# Antibody Fv designs against an L7Ae-family protein

A lone tryptophan marks this binding site, set in a helix among glutamates, lysines and aliphatic side chains. The target is a ribosomal protein L7Ae/L30e/S12e/Gadd45 domain-containing protein from the Terrabacteria group, and the binder is an antibody Fv. All structures here are modeled, so every binding effect is a prediction rather than a measurement.

Target sequence: MNRNKVLGDLGLARRANKLILGEIAAWELMKKGKAILAFLASDAGKNTSKRLVDKSTTYQVRLIRDFTAVELEQAVGLANIKVIALADAQFAQLLIQAIDE

Starting Fv: VH: QVQLVQSGAEVKKPGSSVKVSCKASGYTSYDQIWNWVRQAPGQGLEWMGEIIDELDSTYYNEKFKAKATITADKSTSTAYMELSSLRSEDTAVYYCARIVDDDDDERTYWGQGTTVTVSS VL: DIQMTQSPSSLSASVGDRVTITCRASQDIGGELNWYQQKPGKAPKLLIYYADNLASGVPSRFSGSGSGTDFTFTISSLQPEDIATYFCQQDHKSPKTFGGGTKVEIK

Predicted starting complex, target first:
């Protein structure tokens, strides 16, 4: 995983308005079959973590848990972010390439 | 914290339309989903639909798809629901709602409800 | 659509009684079930989310359990302020659907 590139690509996706922010919105995308990739802060609370892991498993969405809330927040330039989802195929592929490096 | 304030009660004639507004104020989360729920007099709750702001995506209960149009204005933090071709059975209280996660917790915010009465 | 069958439709109990309400989904919804309280003339209030999580500020006498198709809501010791109608609601599949409600009264 190229951590700096993942965080940089998250910043690019944020500027392009391609990030879906928050657990509830991410979950709705998963239920609708539109979520391609999701991020869950490694230090998110137990309830949030349990629900997101359960949902990503149920709806077969790849879940990335390698970043803290602070790292995600700094990457996207917003406070209080624990969950990020992507429905855009091009940005999801860009991120997956950085993740798989 | 979020507060949802809805527009006031409406009395309408059959065949007309009505547009209900719901303005969010206070703490705003990154949750991008508005829900609309109706309750006819003495009846249970019915989910009408939702809008996901960031995707400009609206999802309807099929029962209400021809009746309701759900929109939102992100710049004013206001959601709208327009009901067309009103009939007496559209008489109900209409609620907007947001569900917001707050660090390992979940909270709901509901508007106070807007009573729409359709009578000749 | 996922049908939510709630029972009983009404009940009367004494202060201090244990109250149990059930909700059955027409298909497997995992744990994606919420419980709401509604008092006359008021908007619904979330009590329990994701089957068994107590919402913030909700008294501990309220609880939920279950998964799949069968869910239970319990008030361990009924209080006078618990007079309300209670609804289950599935959040698994669109359209989101509510149970028919259970009106709880004090004897």

Numbering runs sequentially along each chain and follows no antibody scheme. Binder residues are labeled heavy-chain or light-chain, and unlabeled ones belong to the target. Each design is built from and compared with the working design, the best so far.

## Heavy-chain loops and the Trp27 helix

For heavy-chain I33W/D104E, the predicted effect on binding is unfavorable. In CDR-H3, heavy-chain Asp104 hydrogen-bonds to the target backbone from Lys46 to Thr48, whereas the longer glutamate finds no steady contact. In CDR-H1, tryptophan keeps the isoleucine's packing on Ile24 and Glu28 but loses Ala25. The lost hydrogen bonds are a plausible cause, though either swap could contribute.

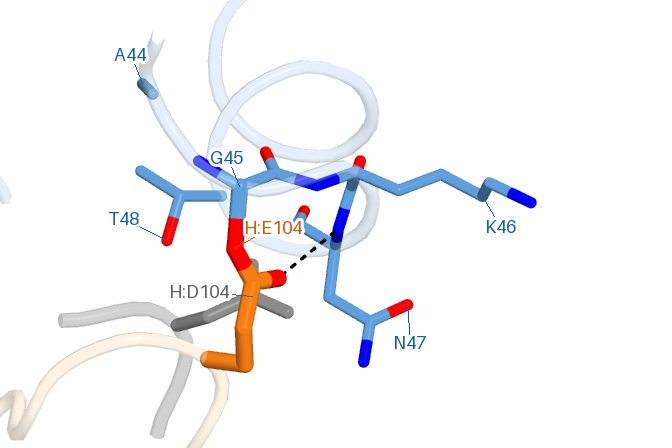
Heavy-chain D104E beside target Gly45 to Thr48, with the old side chain gray, the new one orange and the target blue. Throughout, dashed lines are the polar contacts of just the one model drawn; the text counts only contacts that most of the models share.

Given heavy-chain Y59I/light-chain D91S, the binder is expected to hold the target about as well as before. Isoleucine only grazes Lys32 and lacks the tyrosine's hydrogen bond to Lys34. Serine gives up the aspartate's Trp27 packing and Lys31 salt bridge, but also removes a negative charge near Glu28. New contacts from heavy-chain Ser57 to Lys32 and light-chain Glu32 to Lys31 may compensate. Neither swap is kept.

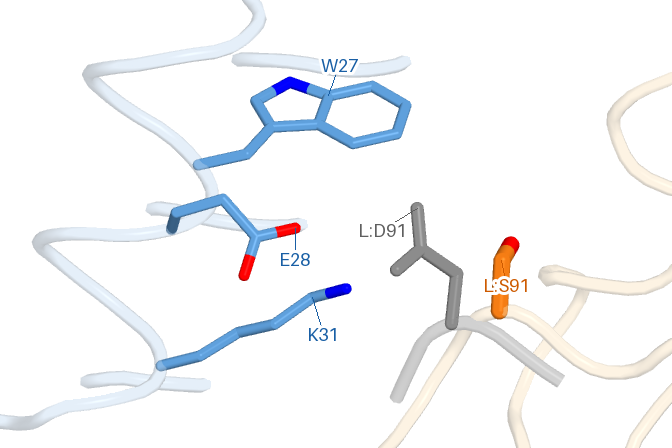
Light-chain D91S with target Trp27, Glu28 and Lys31.

## Around the Leu21 loop and Lys55

With heavy-chain E54Q engineered in, the target is predicted to find the Fv a tighter partner. This CDR-H2 glutamate only skims Leu19 and Ile20. Glutamine packs against Ile20 and Leu21 and hydrogen-bonds to the Leu21 backbone. A neutral amide probably settles against this nonpolar loop more readily than a charge does. This becomes the working design.

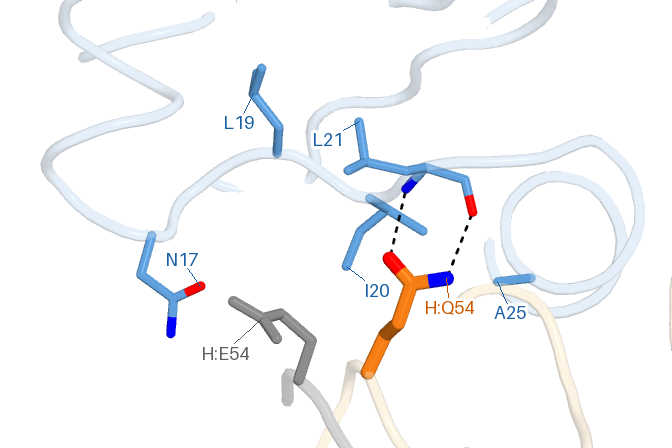
Heavy-chain E54Q beside target Leu19, Ile20, Leu21 and Ala25.

As far as predicted binding goes, heavy-chain Y30H/Q54H is severely detrimental. Heavy-chain Tyr30 rests on Leu21 and Ile81 and hydrogen-bonds to the Asn80 backbone, while heavy-chain Gln54 holds Leu21 too. Both histidines make only glancing contact. The Fv seems to lose its grip on this patch, but the cost cannot be divided between the swaps.

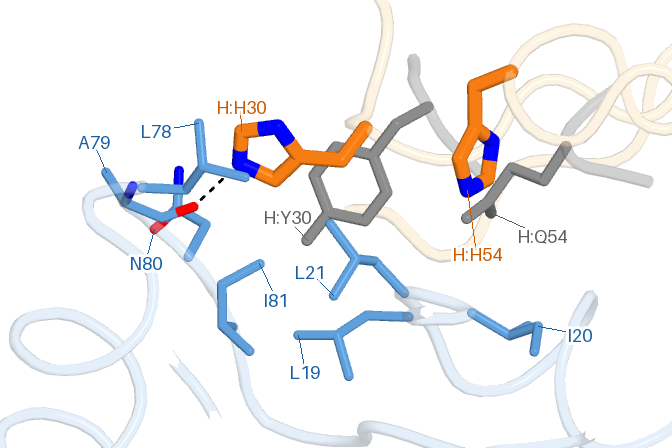
Heavy-chain Y30H/Q54H with target Leu19 to Leu21 and Leu78 to Ile81.

Owing to light-chain E32D, the modeled complex strengthens. The CDR-L1 glutamate packs on and hydrogen-bonds to Trp27 and Tyr59. Aspartate retains the Trp27 packing and forms a salt bridge with Lys55, so its shorter reach appears to place the charge better. Elsewhere, heavy-chain Glu106 pairs with Arg51 and light-chain Tyr50 hydrogen-bonds to Asp54. The swap joins the working design.

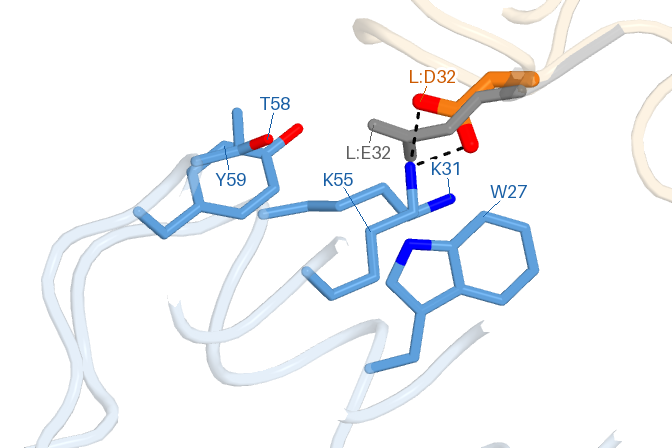
Light-chain E32D among target Trp27, Lys31, Lys55, Thr58 and Tyr59.

## Helix charges and backbone contacts

For heavy-chain E50A/light-chain D91S, the prediction is strongly unfavorable. The original acids form salt bridges with Lys32 and Lys31, respectively, and neither replacement touches the target steadily. Light-chain D91S was tolerated earlier alongside a different swap, which casts suspicion on losing heavy-chain Glu50. Removing both acids together could also be the problem.

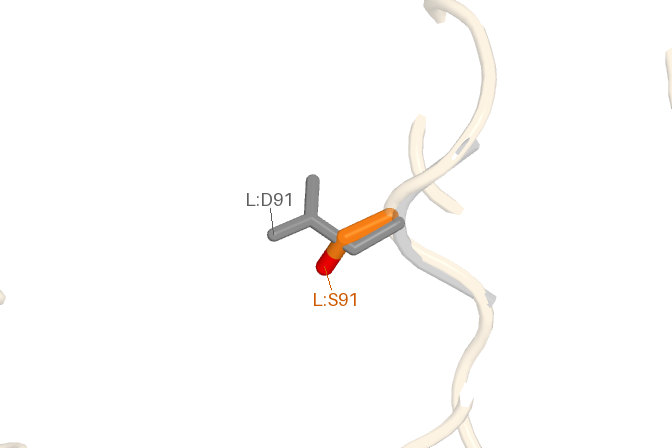
Light-chain D91S, with the old binder laid onto the new pose and no target residue near enough to draw.

If the binder receives heavy-chain D31N, it is predicted to bind worse. This CDR-H1 aspartate hydrogen-bonds to the backbone of Glu23, Ile24 and Ala25, while asparagine merely brushes the area. Backbone NH groups at the start of a helix welcome a carboxylate, which may explain why a neutral residue of similar size falls short.

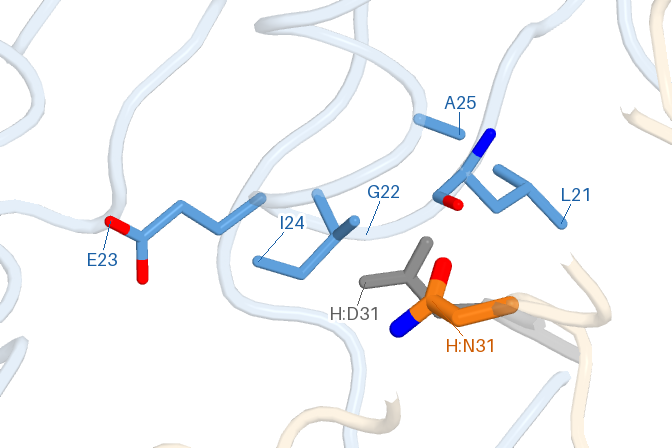
Heavy-chain D31N beside target Leu21 to Ala25.

With heavy-chain D104L/light-chain Y49F, the target is expected to find a looser partner. Leucine cannot reproduce the aspartate's hydrogen bonds at Lys46 to Thr48 and loses steady contact, although the framework phenylalanine gains packing on Arg51. Glutamate also lost contact at heavy-chain 104, suggesting a need for both short reach and polarity. Neither replacement was tested alone, however.

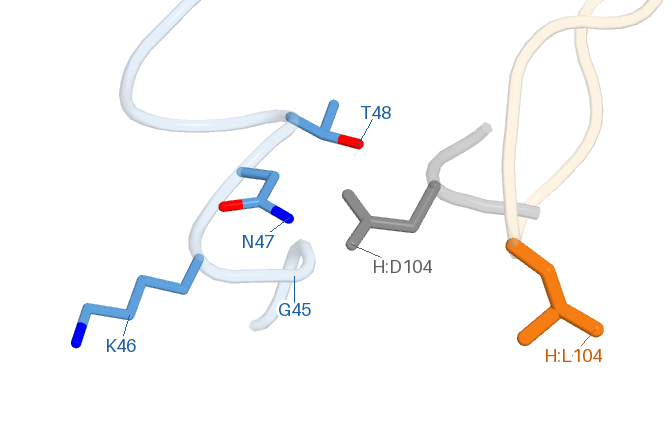
Heavy-chain D104L beside target Gly45 to Thr48.

## Contacts around Ile24 and Glu28

In terms of predicted binding, heavy-chain D101A is roughly neutral. Alanine removes a CDR-H3 negative charge near Glu23 and packs on Glu23 and Ile24. Any relief may be offset by losing the heavy-chain Asp31 hydrogen bond to Ile24 and the light-chain Asp91 salt bridge to Lys31. The aspartate stays.

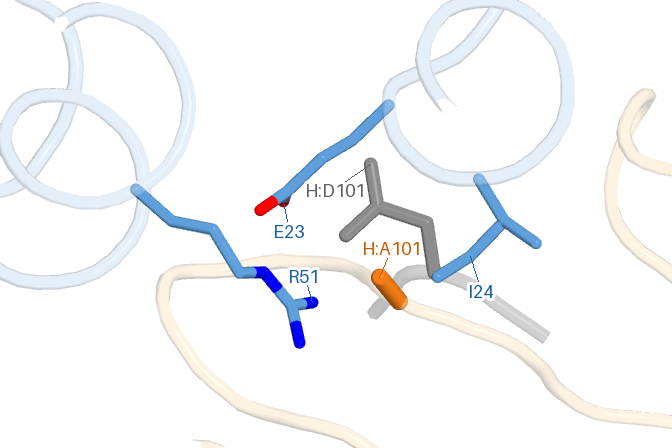
Heavy-chain D101A with target Glu23, Ile24 and Arg51.

After heavy-chain I52G, the modeled complex holds about as before. Glycine gives up the isoleucine's packing on Glu28, but CDR-H2 makes other contacts: heavy-chain Gln54 reaches Ala25, and heavy-chain Asp56 pairs with Lys34. The side chain looks dispensable, though the working design retains it.

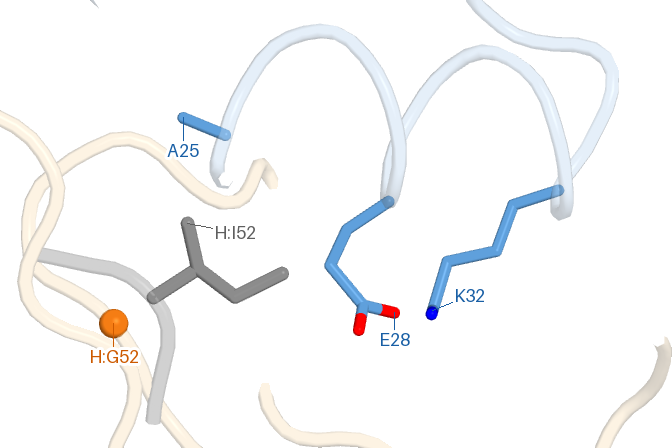
Heavy-chain I52G with target Ala25, Glu28 and Lys32.

## The lysine-rich rim

For light-chain G30E/S94E, the computed effect is favorable. Neither original residue contacts the target steadily. Light-chain Glu30, in CDR-L1, forms a salt bridge with Lys55 and hydrogen-bonds to Thr58. Light-chain Glu94, in CDR-L3, pairs with Lys32 despite the nearby negative charge of Glu28. These new ion pairs probably outweigh the loss of light-chain Asp91's bridge to Lys31. Both swaps carry forward, with their separate contributions unknown.

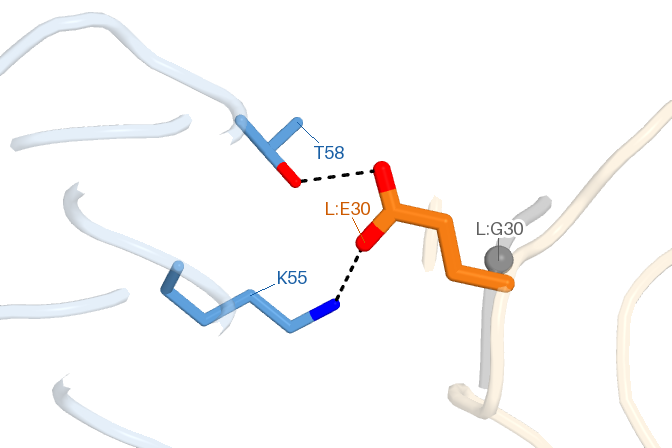
Light-chain G30E with target Lys55 and Thr58.

Given heavy-chain Y59W/light-chain E30D, the Fv is expected to bind worse. Tryptophan still packs on Lys32 but drops the tyrosine's hydrogen bond to Lys34. Aspartate keeps the Thr58 hydrogen bond but loses the Lys55 salt bridge. Light-chain 30 may need glutamate's extra length, although the swaps are not separated.

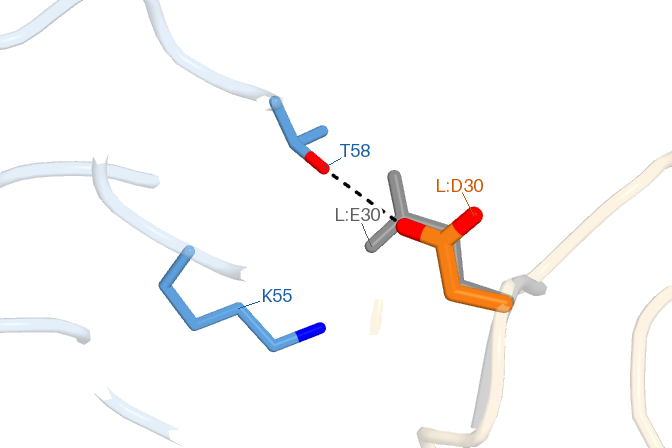
Light-chain E30D with target Lys55 and Thr58.

## The flanks and center of the interface

With heavy-chain Q54H/light-chain Y50D built in, the target is predicted to find the Fv a looser partner. This time histidine preserves the glutamine's contacts with Leu21. In CDR-L2, aspartate gains an Arg51 salt bridge but gives up the tyrosine's Asp54 hydrogen bond and broad packing on Lys50, Arg51, Asp54 and Lys55. The ion pair may be poor compensation for the ring, though the histidine could share the blame.

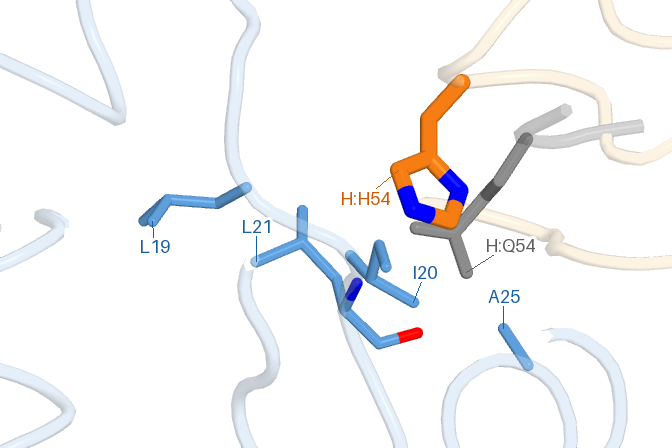
Heavy-chain Q54H beside target Leu19, Ile20, Leu21 and Ala25.

As far as modeled binding goes, heavy-chain I33V is detrimental. Valine still meets Ile24 but no longer reaches Glu28, and heavy-chain Asp101 also loses its contacts with Ile24 and the Glu23 backbone. The earlier design with tryptophan here also fared worse, albeit with a second swap, so isoleucine's size appears to suit this spot.

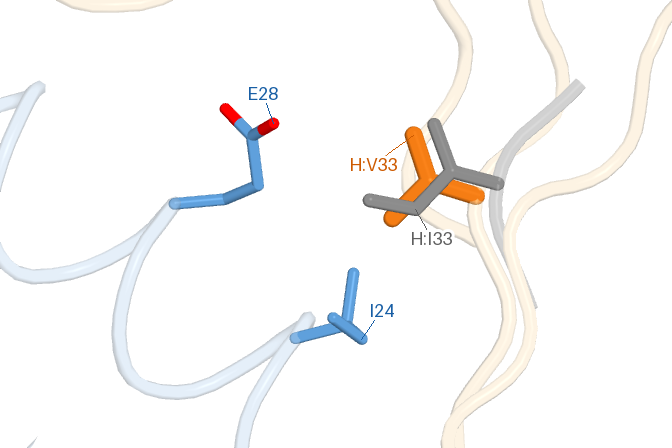
Heavy-chain I33V with target Ile24 and Glu28.

With light-chain D91P, the complex is predicted to stay much as it is. Proline preserves both the Trp27 packing and the backbone hydrogen bond to Lys31, and light-chain Glu94 picks up a salt bridge to that lysine. The aspartate has already lost its own bridge, so its charge probably matters little now. The swap is not adopted.

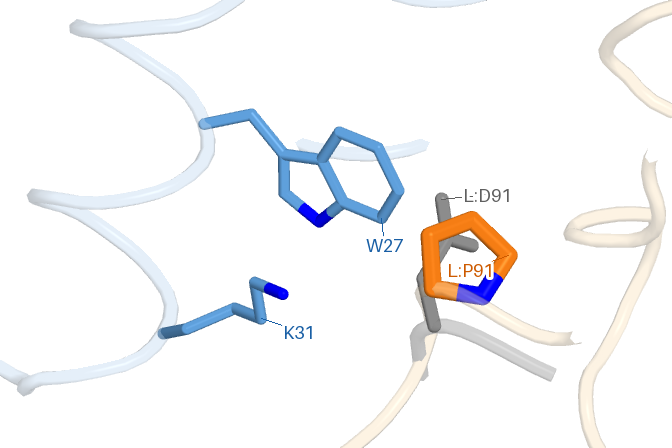
Light-chain D91P with target Trp27 and Lys31.

For heavy-chain V100T/light-chain K96Y, the predicted effect is favorable. Threonine, like the valine before it, only grazes Ile24. In CDR-L3, tyrosine trades the lysine's Glu28 salt bridge for hydrogen bonds to both Glu28 and Lys31. A hydroxyl can donate and accept, which may suit this mixed-charge spot, although neither swap is isolated. Both enter the working design.

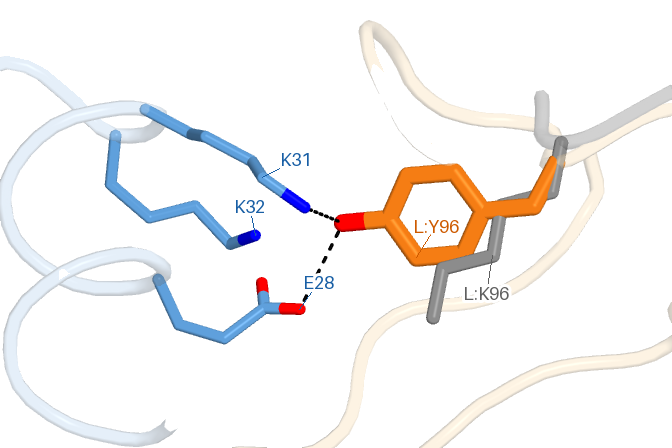
Light-chain K96Y with target Glu28, Lys31 and Lys32.

## What the target wants

The best design overall carries heavy-chain E54Q/V100T and light-chain G30E/E32D/S94E/K96Y. It is predicted to bind far better than the starting Fv, and its interface is modeled with confidence.

Final Fv: VH: QVQLVQSGAEVKKPGSSVKVSCKASGYTSYDQIWNWVRQAPGQGLEWMGEIIDQLDSTYYNEKFKAKATITADKSTSTAYMELSSLRSEDTAVYYCARITDDDDDERTYWGQGTTVTVSS VL: DIQMTQSPSSLSASVGDRVTITCRASQDIEGDLNWYQQKPGKAPKLLIYYADNLASGVPSRFSGSGSGTDFTFTISSLQPEDIATYFCQQDHKEPYTFGGGTKVEIK

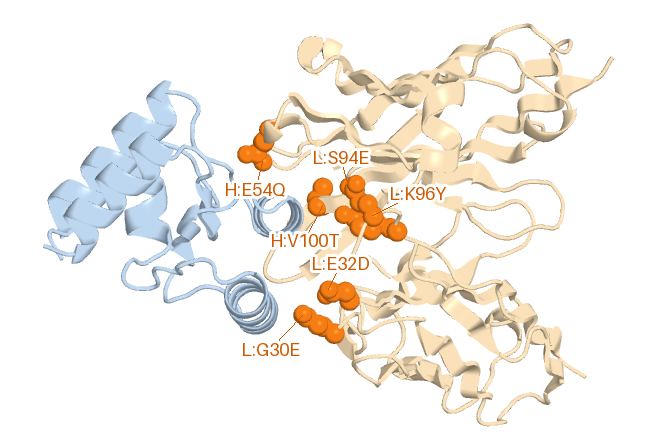
The whole final complex, with the target pale blue, the binder pale orange and side chains that differ from the start shown as orange spheres.

The predictions favor acids of the appropriate length facing the target's lysines: light-chain Glu30 and Asp32 at Lys55, and heavy-chain Glu50 and light-chain Glu94 at Lys32. They also favor aspartates at heavy-chain 31 and 104, near the backbone at the starts of the target's helices.

The nonpolar surfaces appear to suit heavy-chain Tyr30 and neutral Gln54 at Leu21, and heavy-chain Ile33 at Ile24. Light-chain tyrosines 50 and 96 supply packing or hydrogen bonds where the target's charges are mixed. Support for several of these choices comes only from paired swaps.

Heavy-chain 52 and 101 and light-chain 91 look more forgiving. The models argue against restoring the charge at heavy-chain 54, neutralizing heavy-chain 31, resizing heavy-chain 33, replacing heavy-chain Asp104, or shrinking the tyrosines at heavy-chain 30 and light-chain 50. They also warn against stripping acids from Lys31 and Lys32 together.